Edits to a minibinder against a bacterial copper chaperone

The target is a copper chaperone from a Betaproteobacteria bacterium, and the sequence used here may be a single domain of that protein.

Target sequence: MKTLVVAIEGMHCDGCAGTIQGLLAVEDGIKASTVSFKEGRARVLYDPAVIGESRIVAAIEKAGYKVVSAA

The starting design is a minibinder of 93 residues: SQKELDEKGSRKLRGMRRNFSMTIRYHEEQIPTASPRKRRKMIRFIRMSYRWLKRDLLKMEKTASPKIKREIRDLIADMKRKKIRFVRFVRNN

Backbone model:
Amino acid sequence: MKTLVVAIEGMHCDGCAGTIQGLLAVEDGIKASTVSFKEGRARVLYDPAVIGESRIVAAIEKAGYKVVSAA
Amino acid sequence: SQKELDEKGSRKLRGMRRNFSMTIRYHEEQIPTASPRKRRKMIRFIRMSYRWLKRDLLKMEKTASPKIKREIRDLIADMKRKKIRFVRFVRNN
């Protein structure tokens, strides 16, 4: 298991943060995530054997949010 | 000014509309290869996302100008139509 911290622009409310958390939960390989509207940040616990960082970033960006950084 | 506040509100609502529409499209693209279990997760997720966003929009409506109240109602209706369309799409594919 690995942790990815993603800085996100384009969230407009707490409902957006909940939506991002939900879209990640649909993906195979995501164990857990927390998304903060106030911080503009997601913390994602994932299985690197199943899903990569680029896929996690792509899922967030395909929903119309901008990923500023991911580490 | 009220004009500046309305412009800010409208930009926020357009962003929320775009995000919801793009989220729907992202999941629609995955349906041809999604397992039945993943399809059920998608439906539950889209329904929950609609409820969360609607809740926030209704809170915002309480103190909004007449113009922004109208735009909020239009957005809720649009999201509801897209949610229903998505659920129907999943069940038919």

The site on the target runs from the H12 and C13 loop along a helix carrying G15, C16, G18, T19, G22, L23 and V26. Beside it lies a second helix with R55, A59, K62 and A63, followed by the loop residues G64 and Y65. The binder's helix 2 lies along the first of these helices, and its helix 1 reaches from target H12 across to target R55. Nothing here has been measured: every structure and every effect on binding is a prediction.

Each mutant is made from the best design so far and compared with it. Edits always refer to binder residues.

Mutant 1. The R44H variant is predicted to bind about as strongly as the starting design. Position 44 is on helix 2, but neither the arginine nor the histidine keeps up a contact with the target. Shortening the side chain and removing most of its positive charge seems to matter little away from the interface. The edit is not kept.

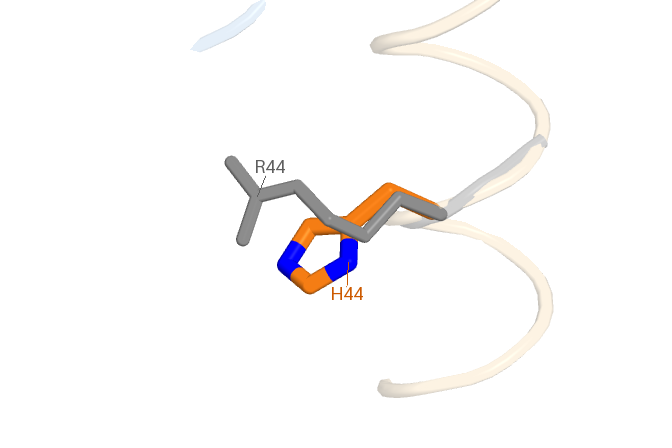
R44H is shown with no target residue near enough to draw; in the close-ups, old side chains are gray, new ones orange and target residues blue. Here and below, any dashes link polar atoms that lie close in one sampled model; a bond that most other predictions lack is treated as absent in the text.

Mutant 2. With M22I, this binder is predicted to grip the target far worse. M22, on helix 1, lies across target K62, A63 and G64, whereas isoleucine reaches only A63 and G64. Binder N19 also loses its hydrogen bonds to the backbone of target A63 and G64, and binder S49 stops packing against target T19. Isoleucine is just as hydrophobic, but it is shorter and branches near the backbone, so shape is the likely problem. M22 stays.

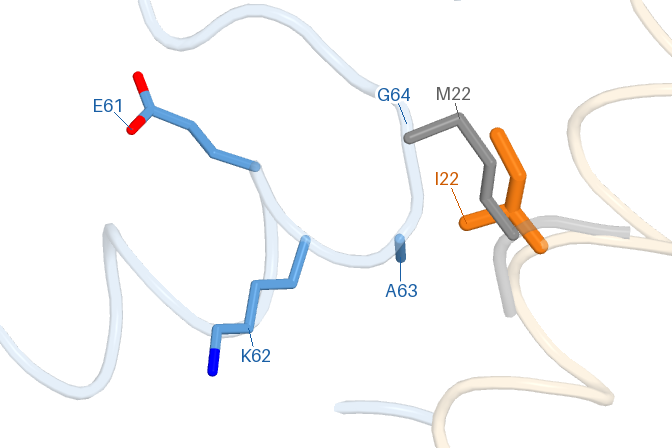
M22I is shown beside target E61, K62, A63 and G64.

Mutant 3. Given M42S+D56S, the mutant is expected to fall far short of the starting design in binding the target. Both positions are on helix 2. M42 covers target V26, while D56 rests against target C13 and hydrogen-bonds to the backbone of target G15. The mutant cannot be placed reliably on the target, so there are no new contacts to read. Serine may be too short for either job, but the two effects cannot be separated. Both edits are dropped.

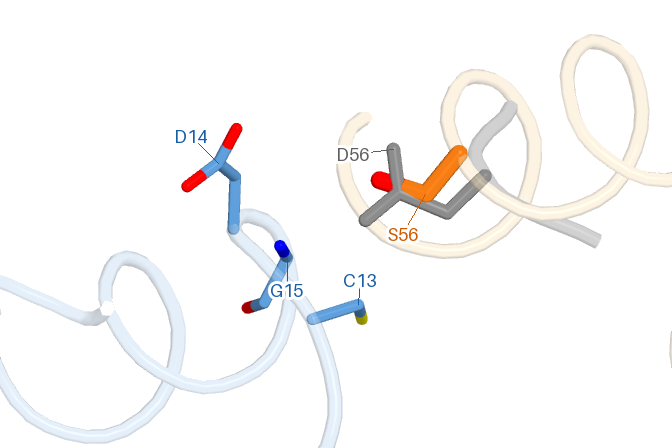
D56S is shown beside target C13, D14 and G15.

Mutant 4. The S49E variant is predicted to bind far less strongly. S49, in the middle of helix 2, sits against target T19 and hydrogen-bonds to it. With glutamate, no dependable bound structure emerges. A long, charged side chain plausibly has neither room nor enough water around it where a small hydroxyl group fitted. Serine is retained.

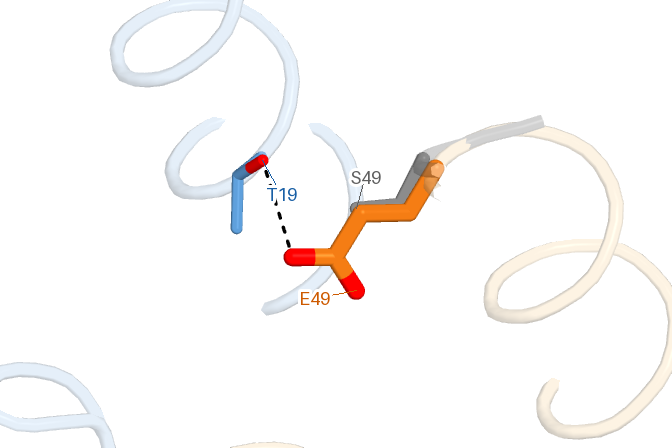
S49E is shown beside target T19.

Mutant 5. With N19A+F45D, the binder's predicted grip on the target is far worse. N19, on helix 1, hydrogen-bonds to the backbone of target A63 and G64 and leans on target Y65. F45, on helix 2, covers target T19, G22, L23 and V26. How the mutant would dock is unclear. Alanine cannot make the side-chain hydrogen bonds, and aspartate brings a charge to a largely nonpolar patch, so either edit could be responsible. Neither is kept.

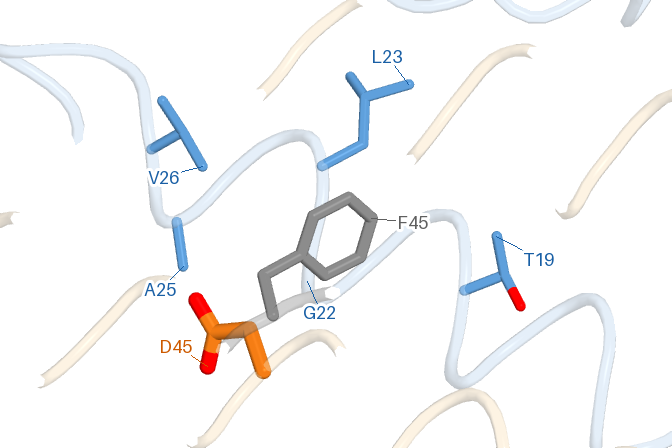
F45D is shown beside target T19, G22, L23, A25 and V26.

Mutant 6. Given K41W, the mutant is expected to bind far more weakly than the starting design. K41, on helix 2, only grazes target A25 and V26, yet with tryptophan the complex has no trustworthy arrangement. So light a contact hardly explains so large a loss. One possibility is that the rigid indole crowds an edge where flexible lysine can bend away. The edit is discarded.

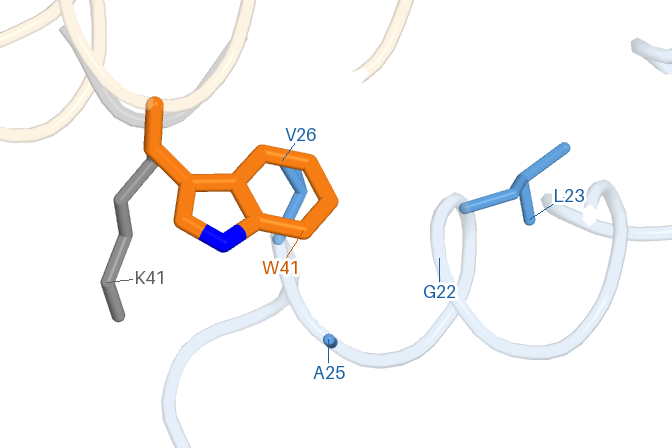
K41W is shown beside target G22, L23, A25 and V26.

Mutant 7. The K12S+L53F variant is predicted to bind less strongly. On helix 1, K12 lies against target H12, which serine scarcely reaches. On helix 2, L53 packs against target G15 and C16, and phenylalanine keeps these and adds target C13. Binder M16 also gains target C13, but binder N19 loses its hydrogen bond to target A63, and binder M22 slips off target K62. The larger ring may nudge helix 1, or the lost lysine contact may be the cost; this pair cannot tell us which. The starting design remains the best so far.

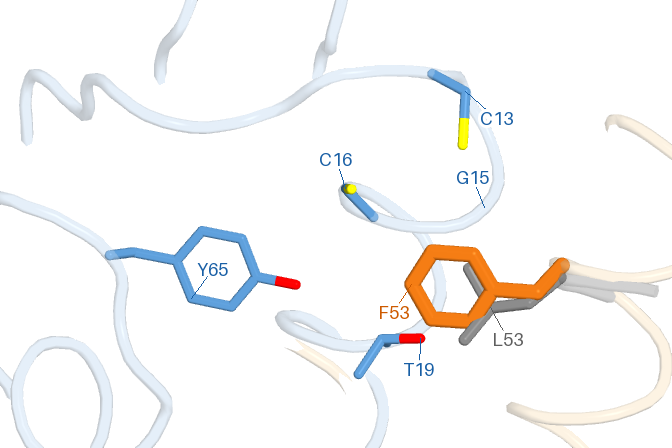
L53F is shown beside target C13, G15, C16, T19 and Y65.

Mutant 8. With L53Q, this binder is modelled as gripping the target far worse. Leucine's packing on target G15 and C16 gives way to a faint brush with target G15 and T19, and binder N19 again loses its hydrogen bond to the backbone of target A63. Glutamine is close to leucine in size, which suggests that its polar tip is a poor match for this glycine and cysteine surface. L53 stays.

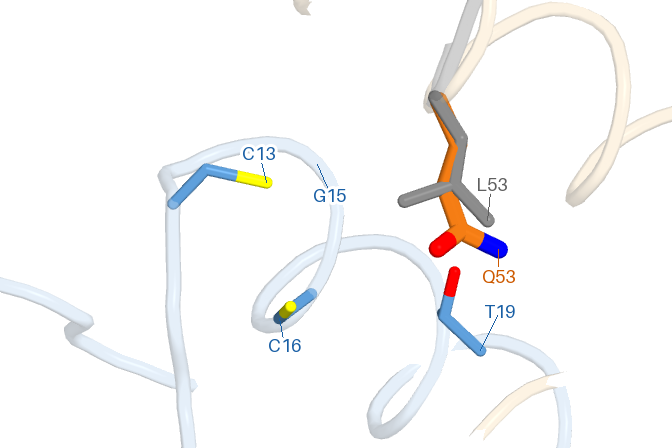
L53Q is shown beside target C13, G15, C16 and T19.

Mutant 9. Given G15A+W52L, the mutant is expected to surpass the starting design in binding the target. Binder G15, on helix 1, hardly meets target H12, whereas the methyl group of alanine rests against it; alanine also generally favors a helix. On helix 2, W52 lies on target G18 and T19, and leucine keeps only G18. Binder D56 gains a hydrogen bond to the backbone of target D14. A smaller residue at 52 may let this part of the helix settle closer, though this mutant alone cannot divide the credit. Both edits are carried forward in the new best design so far.

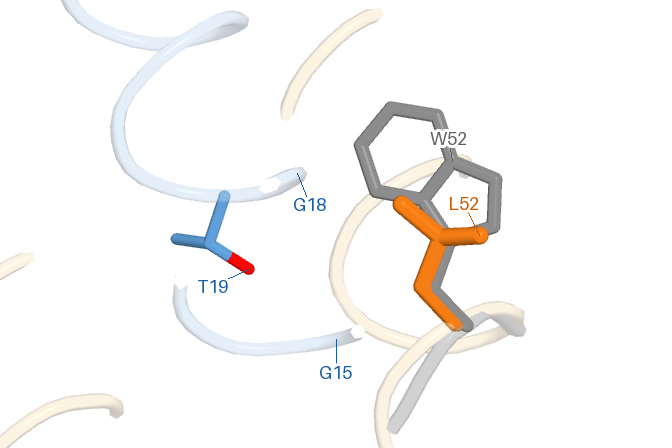
W52L is shown beside target G15, G18 and T19.

Mutant 10. The K41E+L52A variant is computed to bind far less strongly than the best design so far. In that design, binder K41 packs against target V26 and binder L52 against target G18. The mutant yields no credible docked structure. Glutamate reverses the charge not far from target E27 and D28, and alanine may be too small to cover target G18, but either explanation is a guess. Both edits are dropped.

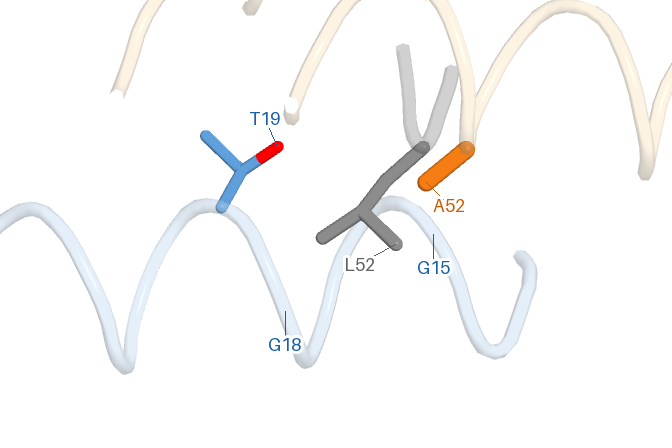
L52A is shown beside target G15, G18 and T19.

Mutant 11. With N19Q, this binder is predicted to grip the target better. Asparagine at this helix 1 position hydrogen-bonds to the backbone of target A63 and G64. Glutamine keeps the bond to G64, trades A63 for the backbone of target G10, and packs against target G64 as well as Y65. The extra methylene apparently lets the same amide group bridge two target loops. N19Q joins G15A+W52L in the best design so far.

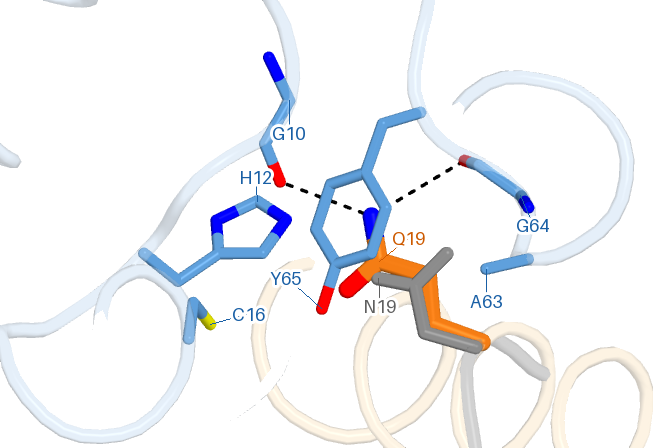
N19Q is shown beside target G10, H12, C16, A63, G64 and Y65.

Mutant 12. Given F45A+L52M, the mutant is expected to roughly equal the best design so far in binding the target. Of the target residues under F45, namely T19, G22, L23 and V26, alanine keeps only G22. However, binder T23 now meets target T19, and binder H27 meets target L23 and V26, so helix 1 appears to take over the uncovered surface. Methionine at 52 holds on to target G18 and adds target G15. With no net gain, the edits are not kept.

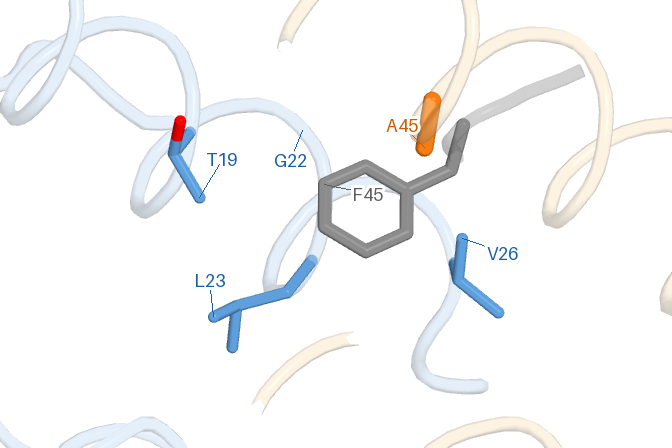
F45A is shown beside target T19, G22, L23 and V26.

Mutant 13. The S49T variant is predicted to bind less strongly. Threonine still packs against target T19 but lacks serine's hydrogen bond to it. Further along helix 2, binder L53 loses target C16, and binder D56 loses its bond to the backbone of target D14. The added methyl group may turn the hydroxyl away and prop the helix off the target. S49 stays.

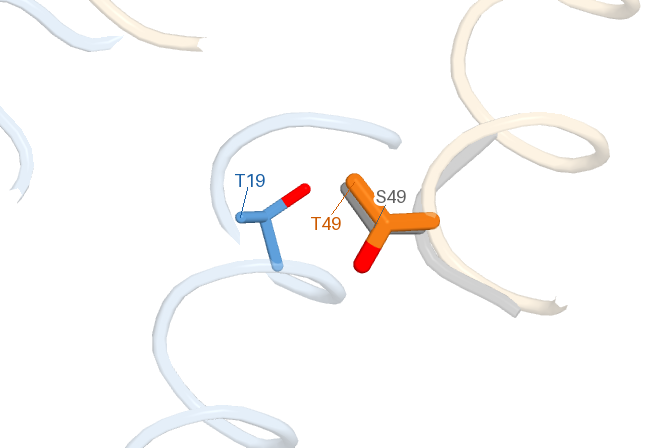
S49T is shown beside target T19.

Mutant 14. With K41N+F45A, the binder's computed grip on the target is about the same. In the best design so far, K41 hydrogen-bonds to the backbone of target A25 and packs against target V26; asparagine only skims V26. A45 again touches just target G22, while binder T23 and H27 again fill in on target T19, L23 and V26. Seeing this with two different partner edits suggests that the ring at 45 is replaceable when its neighbors cover the patch. The lysine contacts also look dispensable in this setting. Neither edit is carried forward.

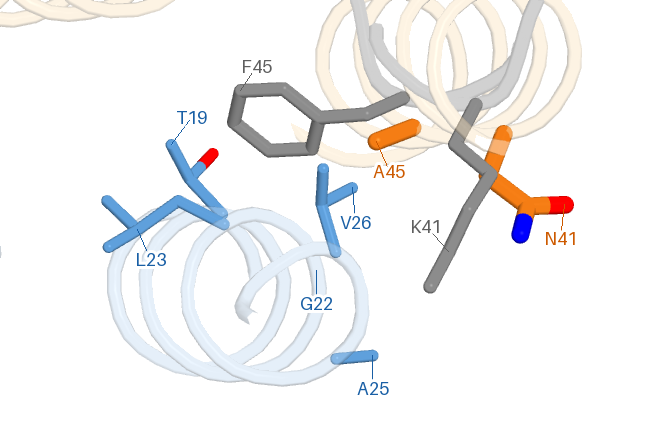
K41N+F45A is shown beside target T19, G22, L23, A25 and V26.

Mutant 15. Given A15G, the mutant is expected to match the best design so far in binding the target. This undoes one edit of mutant 9, and binder position 15 goes from resting on target H12 to only grazing it. The methyl group seems to add little, which points to W52L as the main source of the earlier predicted gain, although this comparison is made with Q19 present. A15 is retained.

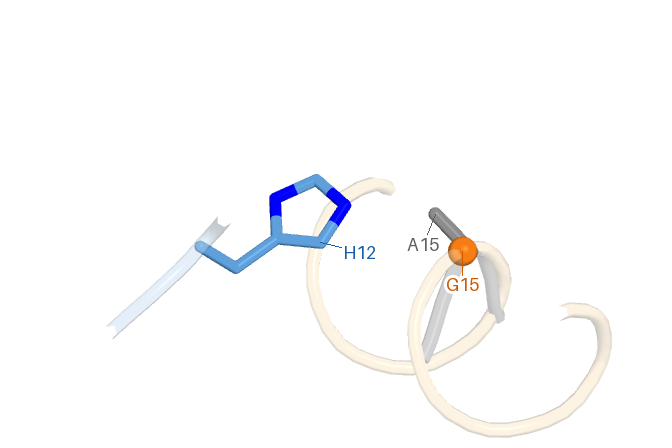
A15G is shown beside target H12.

Mutant 16. The Q19M variant is modelled as binding far less strongly. Methionine still leans on target Y65, but it loses the packing on target G64 and cannot reproduce the hydrogen bonds to the backbone of target G10 and G64. Elsewhere on helix 1, M16 comes off target H12 and M22 comes off target K62. The two side chains have similar reach, so the amide is likely what holds this helix in place. Q19 stays.

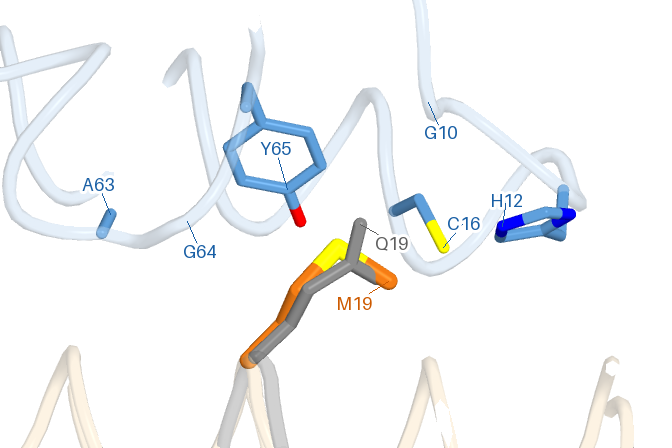
Q19M is shown beside target G10, H12, C16, A63, G64 and Y65.

Mutant 17. With S49V, this binder is predicted to grip the target far worse. Valine packs against target T19 without a hydrogen bond and, as with threonine, binder L53 loses target C16 and binder D56 loses its bond to target D14. Valine has threonine's branched shape but no hydroxyl, and it fares worse. Together with S49E, this suggests a close fit that needs a small, unbranched, polar side chain. The edit is dropped.

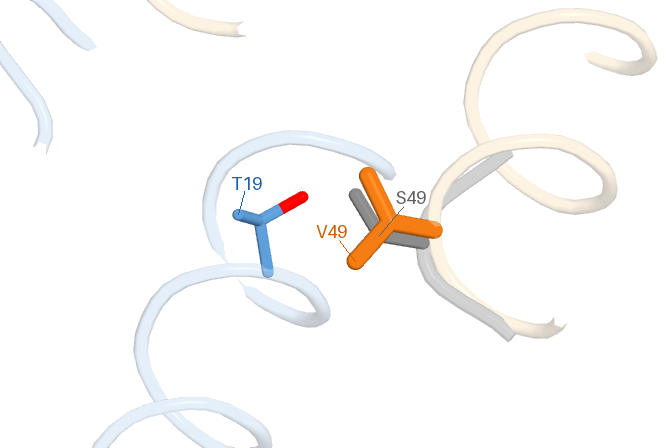
S49V is shown beside target T19.

The best design overall is mutant 11, which carries G15A+N19Q+W52L. It is predicted to bind far more strongly than the starting design, and its interface is modelled with confidence.

Final sequence: SQKELDEKGSRKLRAMRRQFSMTIRYHEEQIPTASPRKRRKMIRFIRMSYRLLKRDLLKMEKTASPKIKREIRDLIADMKRKKIRFVRFVRNN

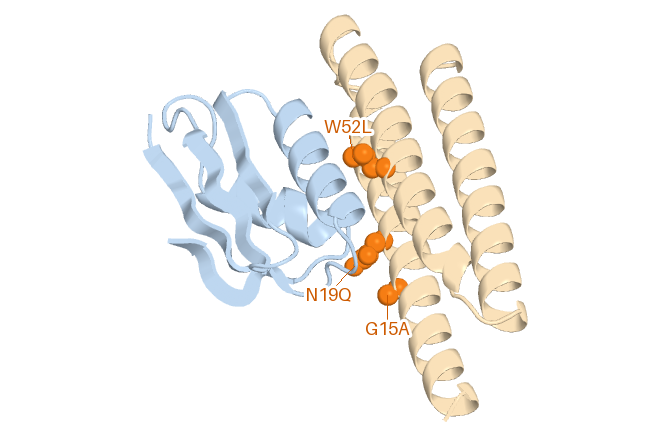
The whole final complex is shown with the target in pale blue, the binder in pale orange and the side chains that differ from the start as orange spheres.

On binder helix 1, the predictions favor an amide at 19, with glutamine ahead of asparagine, to hydrogen-bond to the backbone of target G10 and G64. They favor a long, flexible methionine at 22 over target K62, A63 and G64. On helix 2, they favor serine at 49 against target T19, leucine at 53 over target G15 and C16, and a medium-sized hydrophobic residue at 52 over target G18, probably leucine or methionine. Binder K12, M42 and D56 are sensible to keep, though each is changed only alongside another edit. Binder Y26 and Q30, which hydrogen-bond to target E27 and R55 respectively, are untested.

The predictions leave more freedom at binder positions 15 and 44, and at 45, where alanine is tolerated when helix 1 covers the nonpolar patch around target L23 and V26. They argue against methionine at 19, isoleucine at 22, tryptophan at 41, branched or charged residues at 49, and polar glutamine at 53. Acidic residues at 41 or 45 are also suspect, though both appear only in paired edits.